# A nanobody against an MxaD family protein

The starting design is a 117-residue nanobody that, as modelled, sets its three CDRs and part of its framework against an MxaD family protein from Pseudomonadota.

Starting nanobody: EVQLVESGGGLVQPGGSLTLSCAASGFTFSSHDMAWYRQAPGKKRELVAYIASGGATSYMKSVKGRFTISRDNAKNSVYLQMNSLRAEDTAVYYCAAFEGIGFRDYWGQGTLVTVSS

Target: MATVRKQFRSARLADEVWALLRRFEAVHEMAPGFVTATKMEPSGARMVMFANGTEVREWLVSSDDAERRLVYAILDHPRIQHYSATAQVLEDGDGCRFVWTVDFLPDAMAGTQTASMEAGLAAMAKVLG

The two are predicted to dock like this:
């Protein structure tokens, strides 16, 4: 079983956080210092550039305003056999909860996936949290 | 300067065995997942075996039970023990090191394994 789920609570309203998250082309604004740039390709995929100079192409699978839910995938990475990610914003009292779930293969990459998600959340906390 | 240097490739008969080695330098080996990939002529590079920094392993279906990946953090090395070799295992084998998405991947230059009678 190869799933990593991370979350954090924000004092911001769910709609406020979703307004930021739903902008697929602007993920570098969500995680400054970790993601340095985003470029949209004609196909509709986003090329995500990281601070260390690496790039990952991510395809939009679903964006649902009613559920405040974004799903994206990595389809052609030389190292990754499967990668599907869901980012969702849930109401939580007078604030919200950001929930990030990634299903992936090979299973053995769970440690490195966890470390990458922790770094991304740390960067997001500077904006949202 | 990062280096991954594979060794141990060569010519072997079907049913035989080889041990591939990969010596790593220039990065913190113990924090990286390691893997062996292979590429036969005209085919896509494919994951053969994966070993996480914490020791968890994963194998492609066709090699499970025949190949064993292992690592020695004290020697900054990863190994692939290949038993019961078949003609379809013929490929260039590459060592790779990963820290995660958003971090740099490293690749070796490869070592040729030929299985033929």

Numbering is sequential along each chain and follows no antibody scheme. Structures and outcomes are computed, not measured: each change in binding reflects how a structure predictor rates that variant's interface.

The nanobody surrounds the target's Arg79, with Phe98 lying against it, Asp105 forming a salt bridge and Tyr37 hydrogen bonding to its backbone. In CDR3, Ile101 rests on target Ile74, Ile80 and Tyr83. To one side, the binder's Leu47 and Tyr50 together cover target Gln81, Pro106, Ala108 and Met109, while Asp33 of CDR1 hydrogen bonds to target Thr112.

## CDR3 and the target's Arg79 loop

The first candidate changes Phe98 to Tyr in CDR3 and is predicted to bind better. The ring keeps target Arg79 and now also reaches His77, so a hydroxyl may suit this polar loop. The binder's Tyr37 picks up target Pro78, although the Asp105 salt bridge is lost. This candidate becomes the incumbent, the design on which further mutations are made.

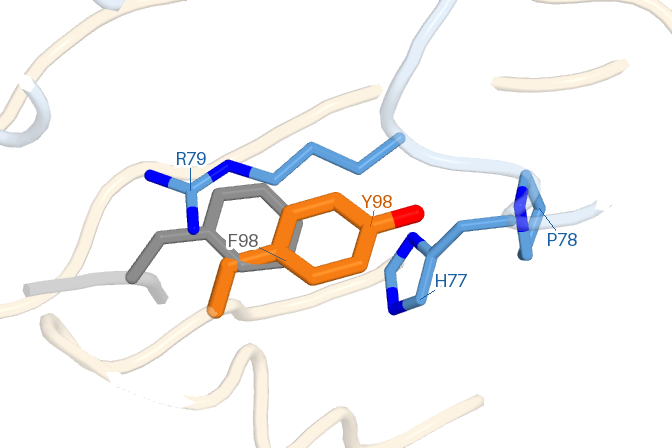
Phe98 to Tyr beside target His77, Pro78 and Arg79, with the old side chain gray, the new one orange and target residues blue. Dashes in these pictures mark polar contacts in a single prediction; the discussion ignores those that don't recur across predictions.

Next come Glu99 to Ser, Ile101 to Tyr and Phe103 to Leu, a combination predicted to be severely damaging. In the incumbent, Phe103 sits on target Val56, Ile74, His77, Arg79 and Ile80, and Ile101 now lies against target Phe34 and Ser116. The candidate cannot be placed reliably, leaving no new contacts to read. Leucine may underfill the phenylalanine's site, but the three effects cannot be separated.

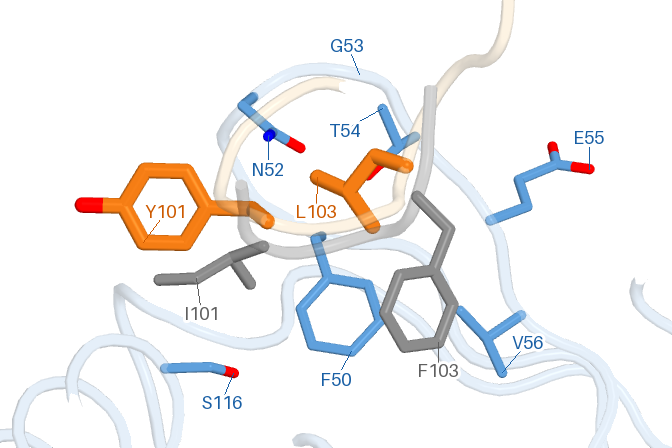
Phe103 to Leu and Ile101 to Tyr, laid onto the incumbent's pose, with target Phe50, Asn52 through Val56, and Ser116.

With Tyr50 to Phe, Glu99 to Asp and Ile101 to Tyr, the nanobody is predicted to bind far worse, and no convincing complex forms. Phenylalanine lacks the hydroxyl with which Tyr50 of CDR2 can hydrogen bond to target Arg79, and aspartate shortens a residue whose backbone bonds to the same arginine. Tyr101 is shared with the previous candidate, which makes its bulk a suspect, though an unproven one.

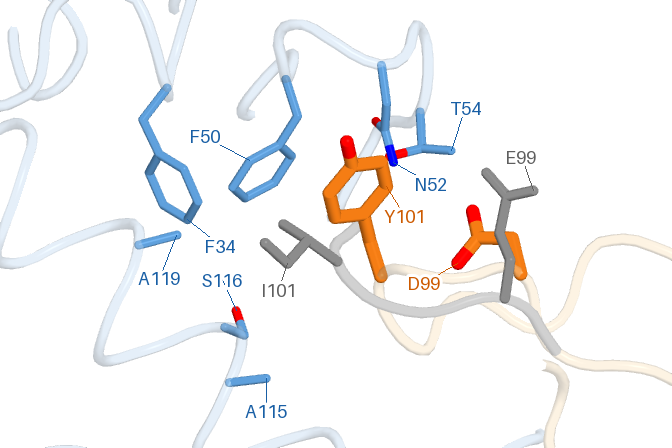
Ile101 to Tyr and Glu99 to Asp, overlaid on the incumbent's pose, among target residues including Phe34, Asn52, Thr54 and Ser116.

## Along the target from Pro106 to Thr112

Asp33 to Tyr, alone in CDR1, is predicted to be highly damaging. The incumbent's aspartate makes a salt bridge with target Arg79 and a hydrogen bond to Thr112. Tyrosine removes the charge and puts a large ring in its place, and either change could explain why the candidate finds no dependable pose.

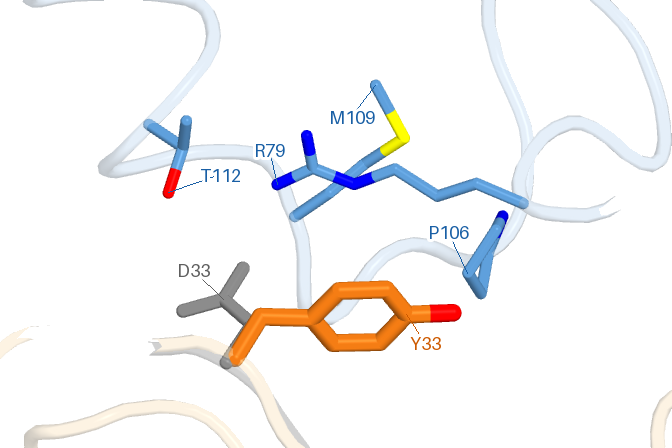
Asp33 to Tyr, superimposed on the incumbent's pose, with target Arg79, Pro106, Met109 and Thr112.

Pairing Ser58 to Asp with the reversion Tyr98 to Phe gives worse predicted binding. Ser58, in CDR2, hydrogen bonds to the backbone of target Ala108. The aspartate instead touches target Pro106 and bonds to the backbone of Asp107, bringing like charges close together. Repulsion is plausible, but Phe98 also gives up the contact with target His77, so the cost may be shared.

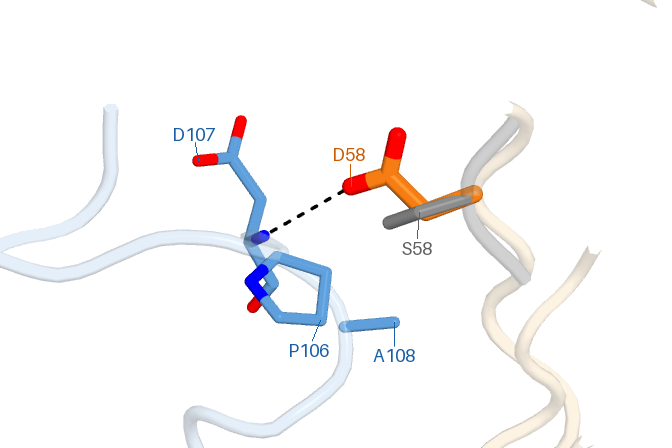
Ser58 to Asp next to target Pro106, Asp107 and Ala108.

The CDR3 mutation Gly100 to Trp is predicted to make binding much worse. The glycine only grazes target Arg79 and Thr112, and with tryptophan the docking becomes uncertain. There may be too little room for an indole, or the loop may need glycine's backbone freedom.

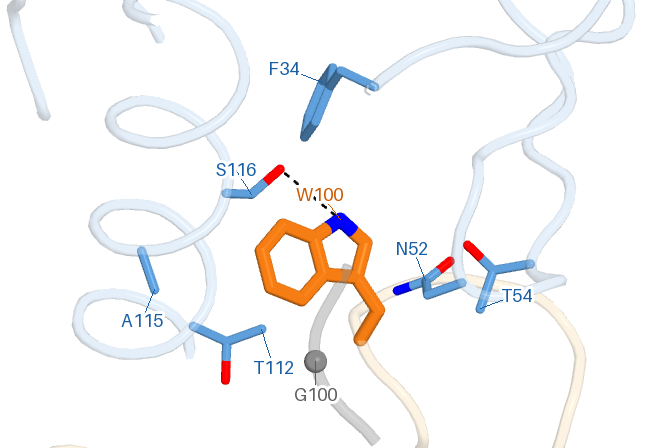
Gly100 to Trp with target Phe34, Asn52, Thr54, Thr112, Ala115 and Ser116.

## CDR3 between the target's strands and helix

A candidate carrying Thr57 to Ile and Phe103 to Trp is predicted to bind better. Binder position 57 merely brushes target Ala108 before and after. The visible change is at 103, where tryptophan keeps target His77, adds Pro78 and makes a main-chain hydrogen bond with Glu55, while giving up the phenylalanine's packing on Val56, Ile74, Arg79 and Ile80. Pairing with the target's strand may help, but neither mutation is tested alone. Both are carried forward.

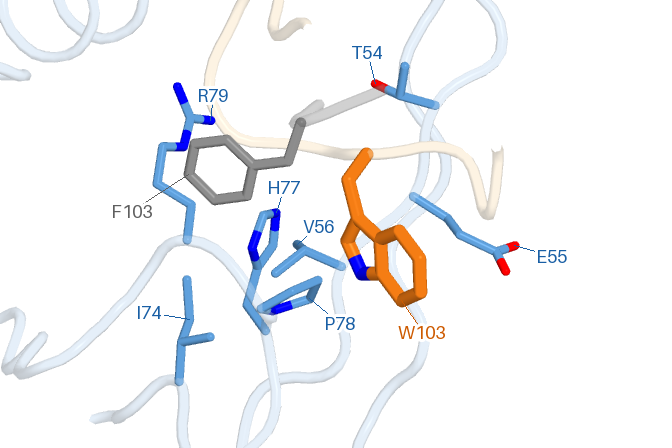
Phe103 to Trp with target Thr54, Glu55, Val56, Ile74, His77, Pro78 and Arg79.

Ser58 to Ile, Gly100 to Lys and Ile101 to Trp together are predicted to be very damaging. Isoleucine has no hydroxyl to replace that of Ser58, which now bonds to target Asp107 and Ala108. Gly100 and Ile101 both offer backbone hydrogen bonds to target Arg79, an arrangement that larger side chains could disturb. With no trustworthy pose for the candidate, these remain inferences.

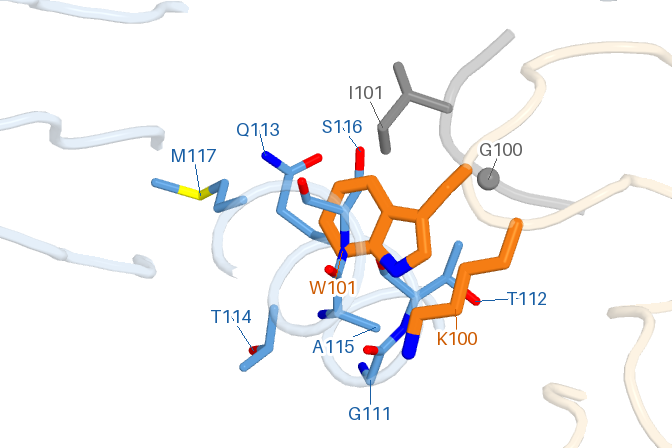
Ile101 to Trp and Gly100 to Lys, laid onto the incumbent's pose, beside target Gly111 through Met117.

Combining Tyr98 to Phe with Gly102 to Ser is predicted to be tolerated, leaving binding about level. Either ring at 98 lies against target Arg79. Where the glycine made only glancing contacts, serine hydrogen bonds to target Asn52 and, through its backbone, to Arg79. However, the binder's Tyr50 loses its bond to that arginine. Gains and losses seem to cancel, and the incumbent stays.

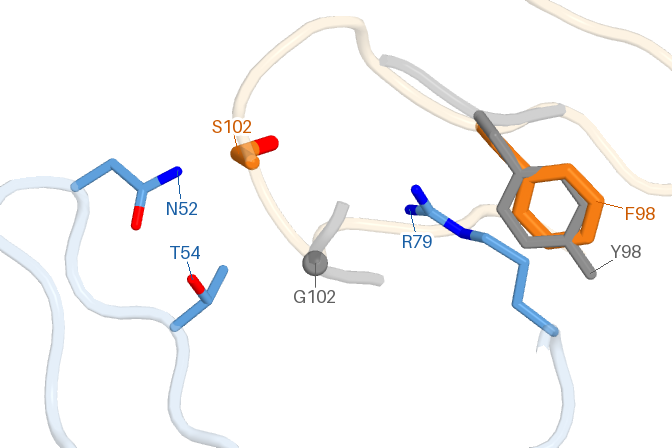
Gly102 to Ser and Tyr98 to Phe, with the old binder laid onto the new pose, near target Asn52, Thr54 and Arg79.

Tyr98 to His, Glu99 to Leu and Ile101 to Thr together are predicted to be advantageous. His98 still leans on target Arg79. Leu99 bonds to that arginine through its backbone, whereas the glutamate had been skimming target Asn52 and Thr54, and the backbone bond from position 101 moves from Arg79 to Asn52. Elsewhere, binder Gly100 gains a bond to target Thr112 as Asp33 loses one, and binder Asp105 bonds to target His77. So many main-chain changes suggest a reseated loop, with no single side chain to credit. All three mutations pass into the new incumbent.

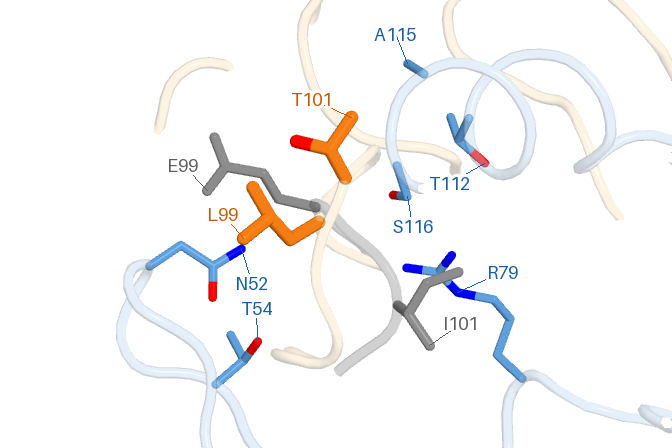
Ile101 to Thr and Glu99 to Leu, with the old binder laid onto the new pose, among target Asn52, Thr54, Arg79, Thr112, Ala115 and Ser116.

## Beside target Ala108 and Thr112

For Ala56 to Tyr with Leu99 to Ile, the prediction is far worse binding. The small Ala56 of CDR2 sits against target Ala108, where a tyrosine might not fit. Isoleucine branches close to the main chain and might upset the backbone bond from position 99 to target Arg79. No credible complex emerges to distinguish these possibilities.

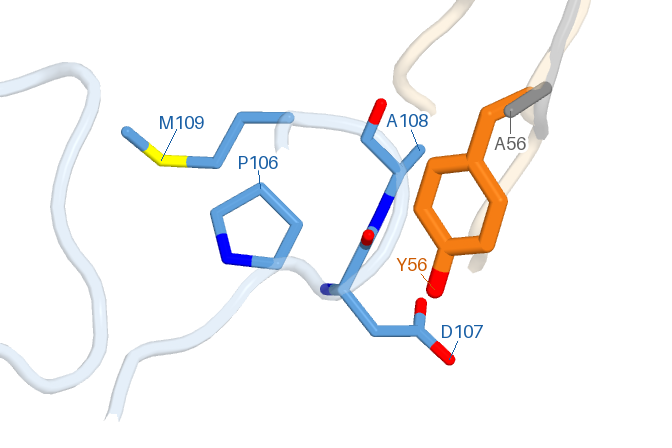
Ala56 to Tyr, overlaid on the incumbent's pose, with target Pro106, Asp107, Ala108 and Met109.

Changing Gly100 to Gln is predicted to be damaging. The glutamine rests on target Thr112 but loses the glycine's backbone hydrogen bond to it, and binder Trp103 comes away from target Glu55. Two contacts return without making up the difference: Asp33 bonds to target Thr112, and Asp105 forms its salt bridge with target Arg79. As with tryptophan, the likely lesson is that this position needs to stay small or flexible.

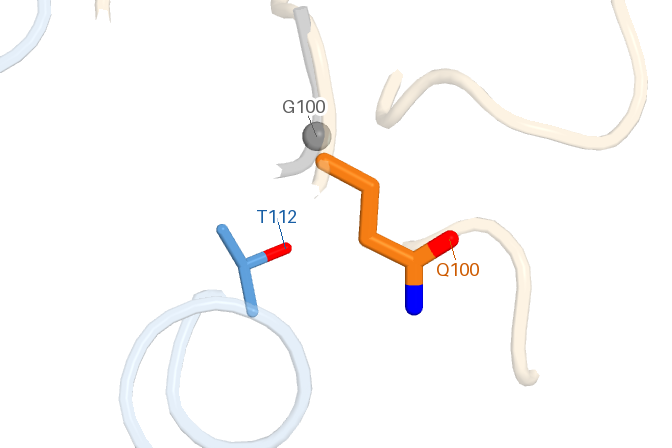
Gly100 to Gln beside target Thr112.

## The target's Val56 and Ile74 patch and the Arg79 flank

The candidate with Tyr50 to His and Trp103 to Met is predicted to bind much worse. In the incumbent, Trp103 now lies across target Phe50, Thr54, Glu55, Val56, Ile74, His77 and Ile80, while Tyr50 covers target Arg79, Pro106, Ala108 and Met109. Both replacements are smaller and probably cover these largely nonpolar surfaces less well, though the candidate's placement is too doubtful to show it.

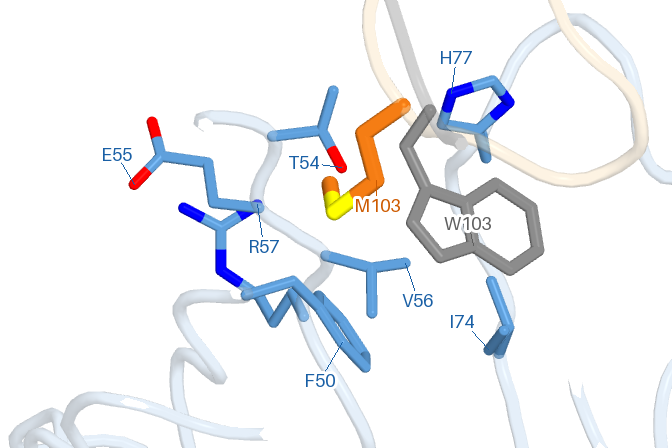
Trp103 to Met, superimposed on the incumbent's pose, with target Phe50, Thr54 through Arg57, Ile74 and His77.

On its own, Trp103 to His is predicted to be strongly damaging. Histidine loses the tryptophan's broad contact and scarcely reaches target Asn52 and Thr54. The whole nanobody shifts, breaking the hydrogen bonds from Tyr37 to target Pro78 and from Leu99 to target Arg79. A small polar ring apparently cannot anchor CDR3 on this patch.

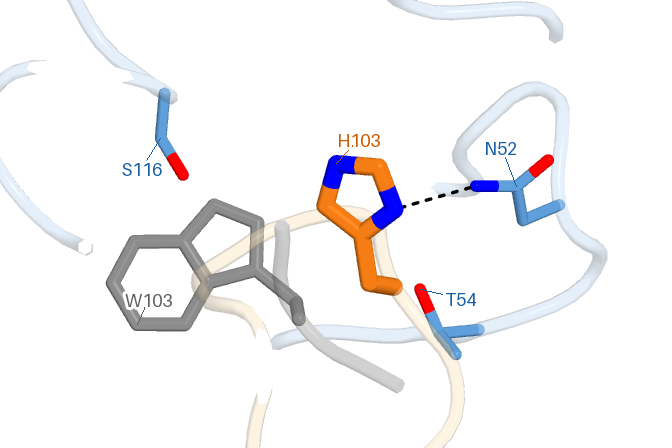
Trp103 to His, with the old binder laid onto the new pose, near target Asn52, Thr54 and Ser116.

Asp33 to Arg with Ser58 to Tyr also yields far worse predicted binding, and no well-defined pose. Asp33 is by now only in light contact with target Arg79, Met109 and Thr112, but an arginine there would bring a positive charge near Arg79. Tyrosine at 58 is probably too long to keep the serine's bonds to target Asp107 and Ala108. Either could be responsible.

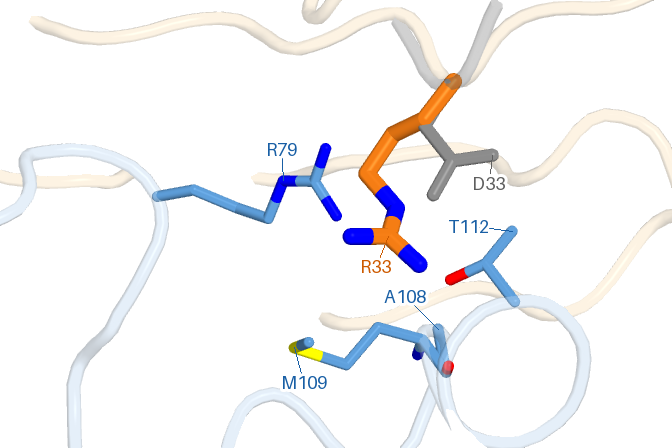
Asp33 to Arg, laid onto the incumbent's pose, with target Arg79, Ala108, Met109 and Thr112.

## The interface as a whole

The best design differs from the start by Thr57 to Ile, Phe98 to His, Glu99 to Leu, Ile101 to Thr and Phe103 to Trp. It is predicted to bind far better than the start, with moderate confidence in the modelled interface.

Final nanobody: EVQLVESGGGLVQPGGSLTLSCAASGFTFSSHDMAWYRQAPGKKRELVAYIASGGAISYMKSVKGRFTISRDNAKNSVYLQMNSLRAEDTAVYYCAAHLGTGWRDYWGQGTLVTVSS

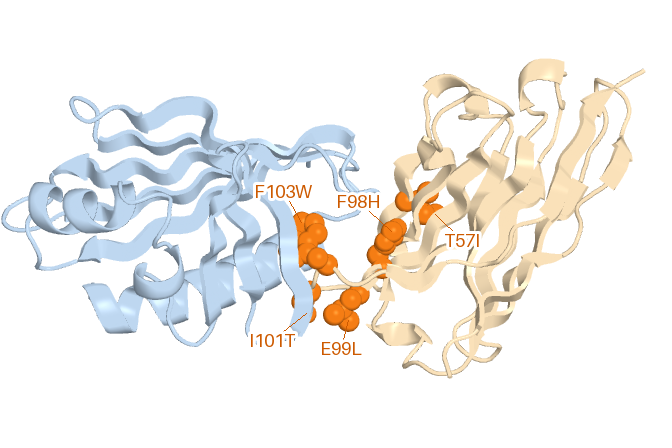
The final complex, with the target pale blue, the binder pale orange and the side chains that differ from the start as orange spheres.

The predictions favor a large aromatic side chain at binder position 103, preferably tryptophan, over the patch formed by target Phe50, Val56, Ile74 and Ile80. They also favor a CDR3 whose backbone can hydrogen bond to target Asn52, Arg79 and Thr112, with glycine at 100 and, in the best combination, leucine at 99 and threonine at 101. A ring at 98 lies against target Arg79, and which ring serves best seems to depend on the rest of the loop. Around this core, the binder's Tyr37 and Trp107 meet target Pro78, Leu47 and Tyr50 cover target Pro106, and the small, polar Ser58 bonds to target Asp107 and Ala108.

The clearest things to avoid in the binder, each predicted from a single mutation, are histidine at 103, a sizeable side chain at 100 and tyrosine in place of Asp33. Combined mutations argue more tentatively against a positive charge at 33, an acidic or bulky residue at 58, large rings at 56 or 101, and replacing Tyr50.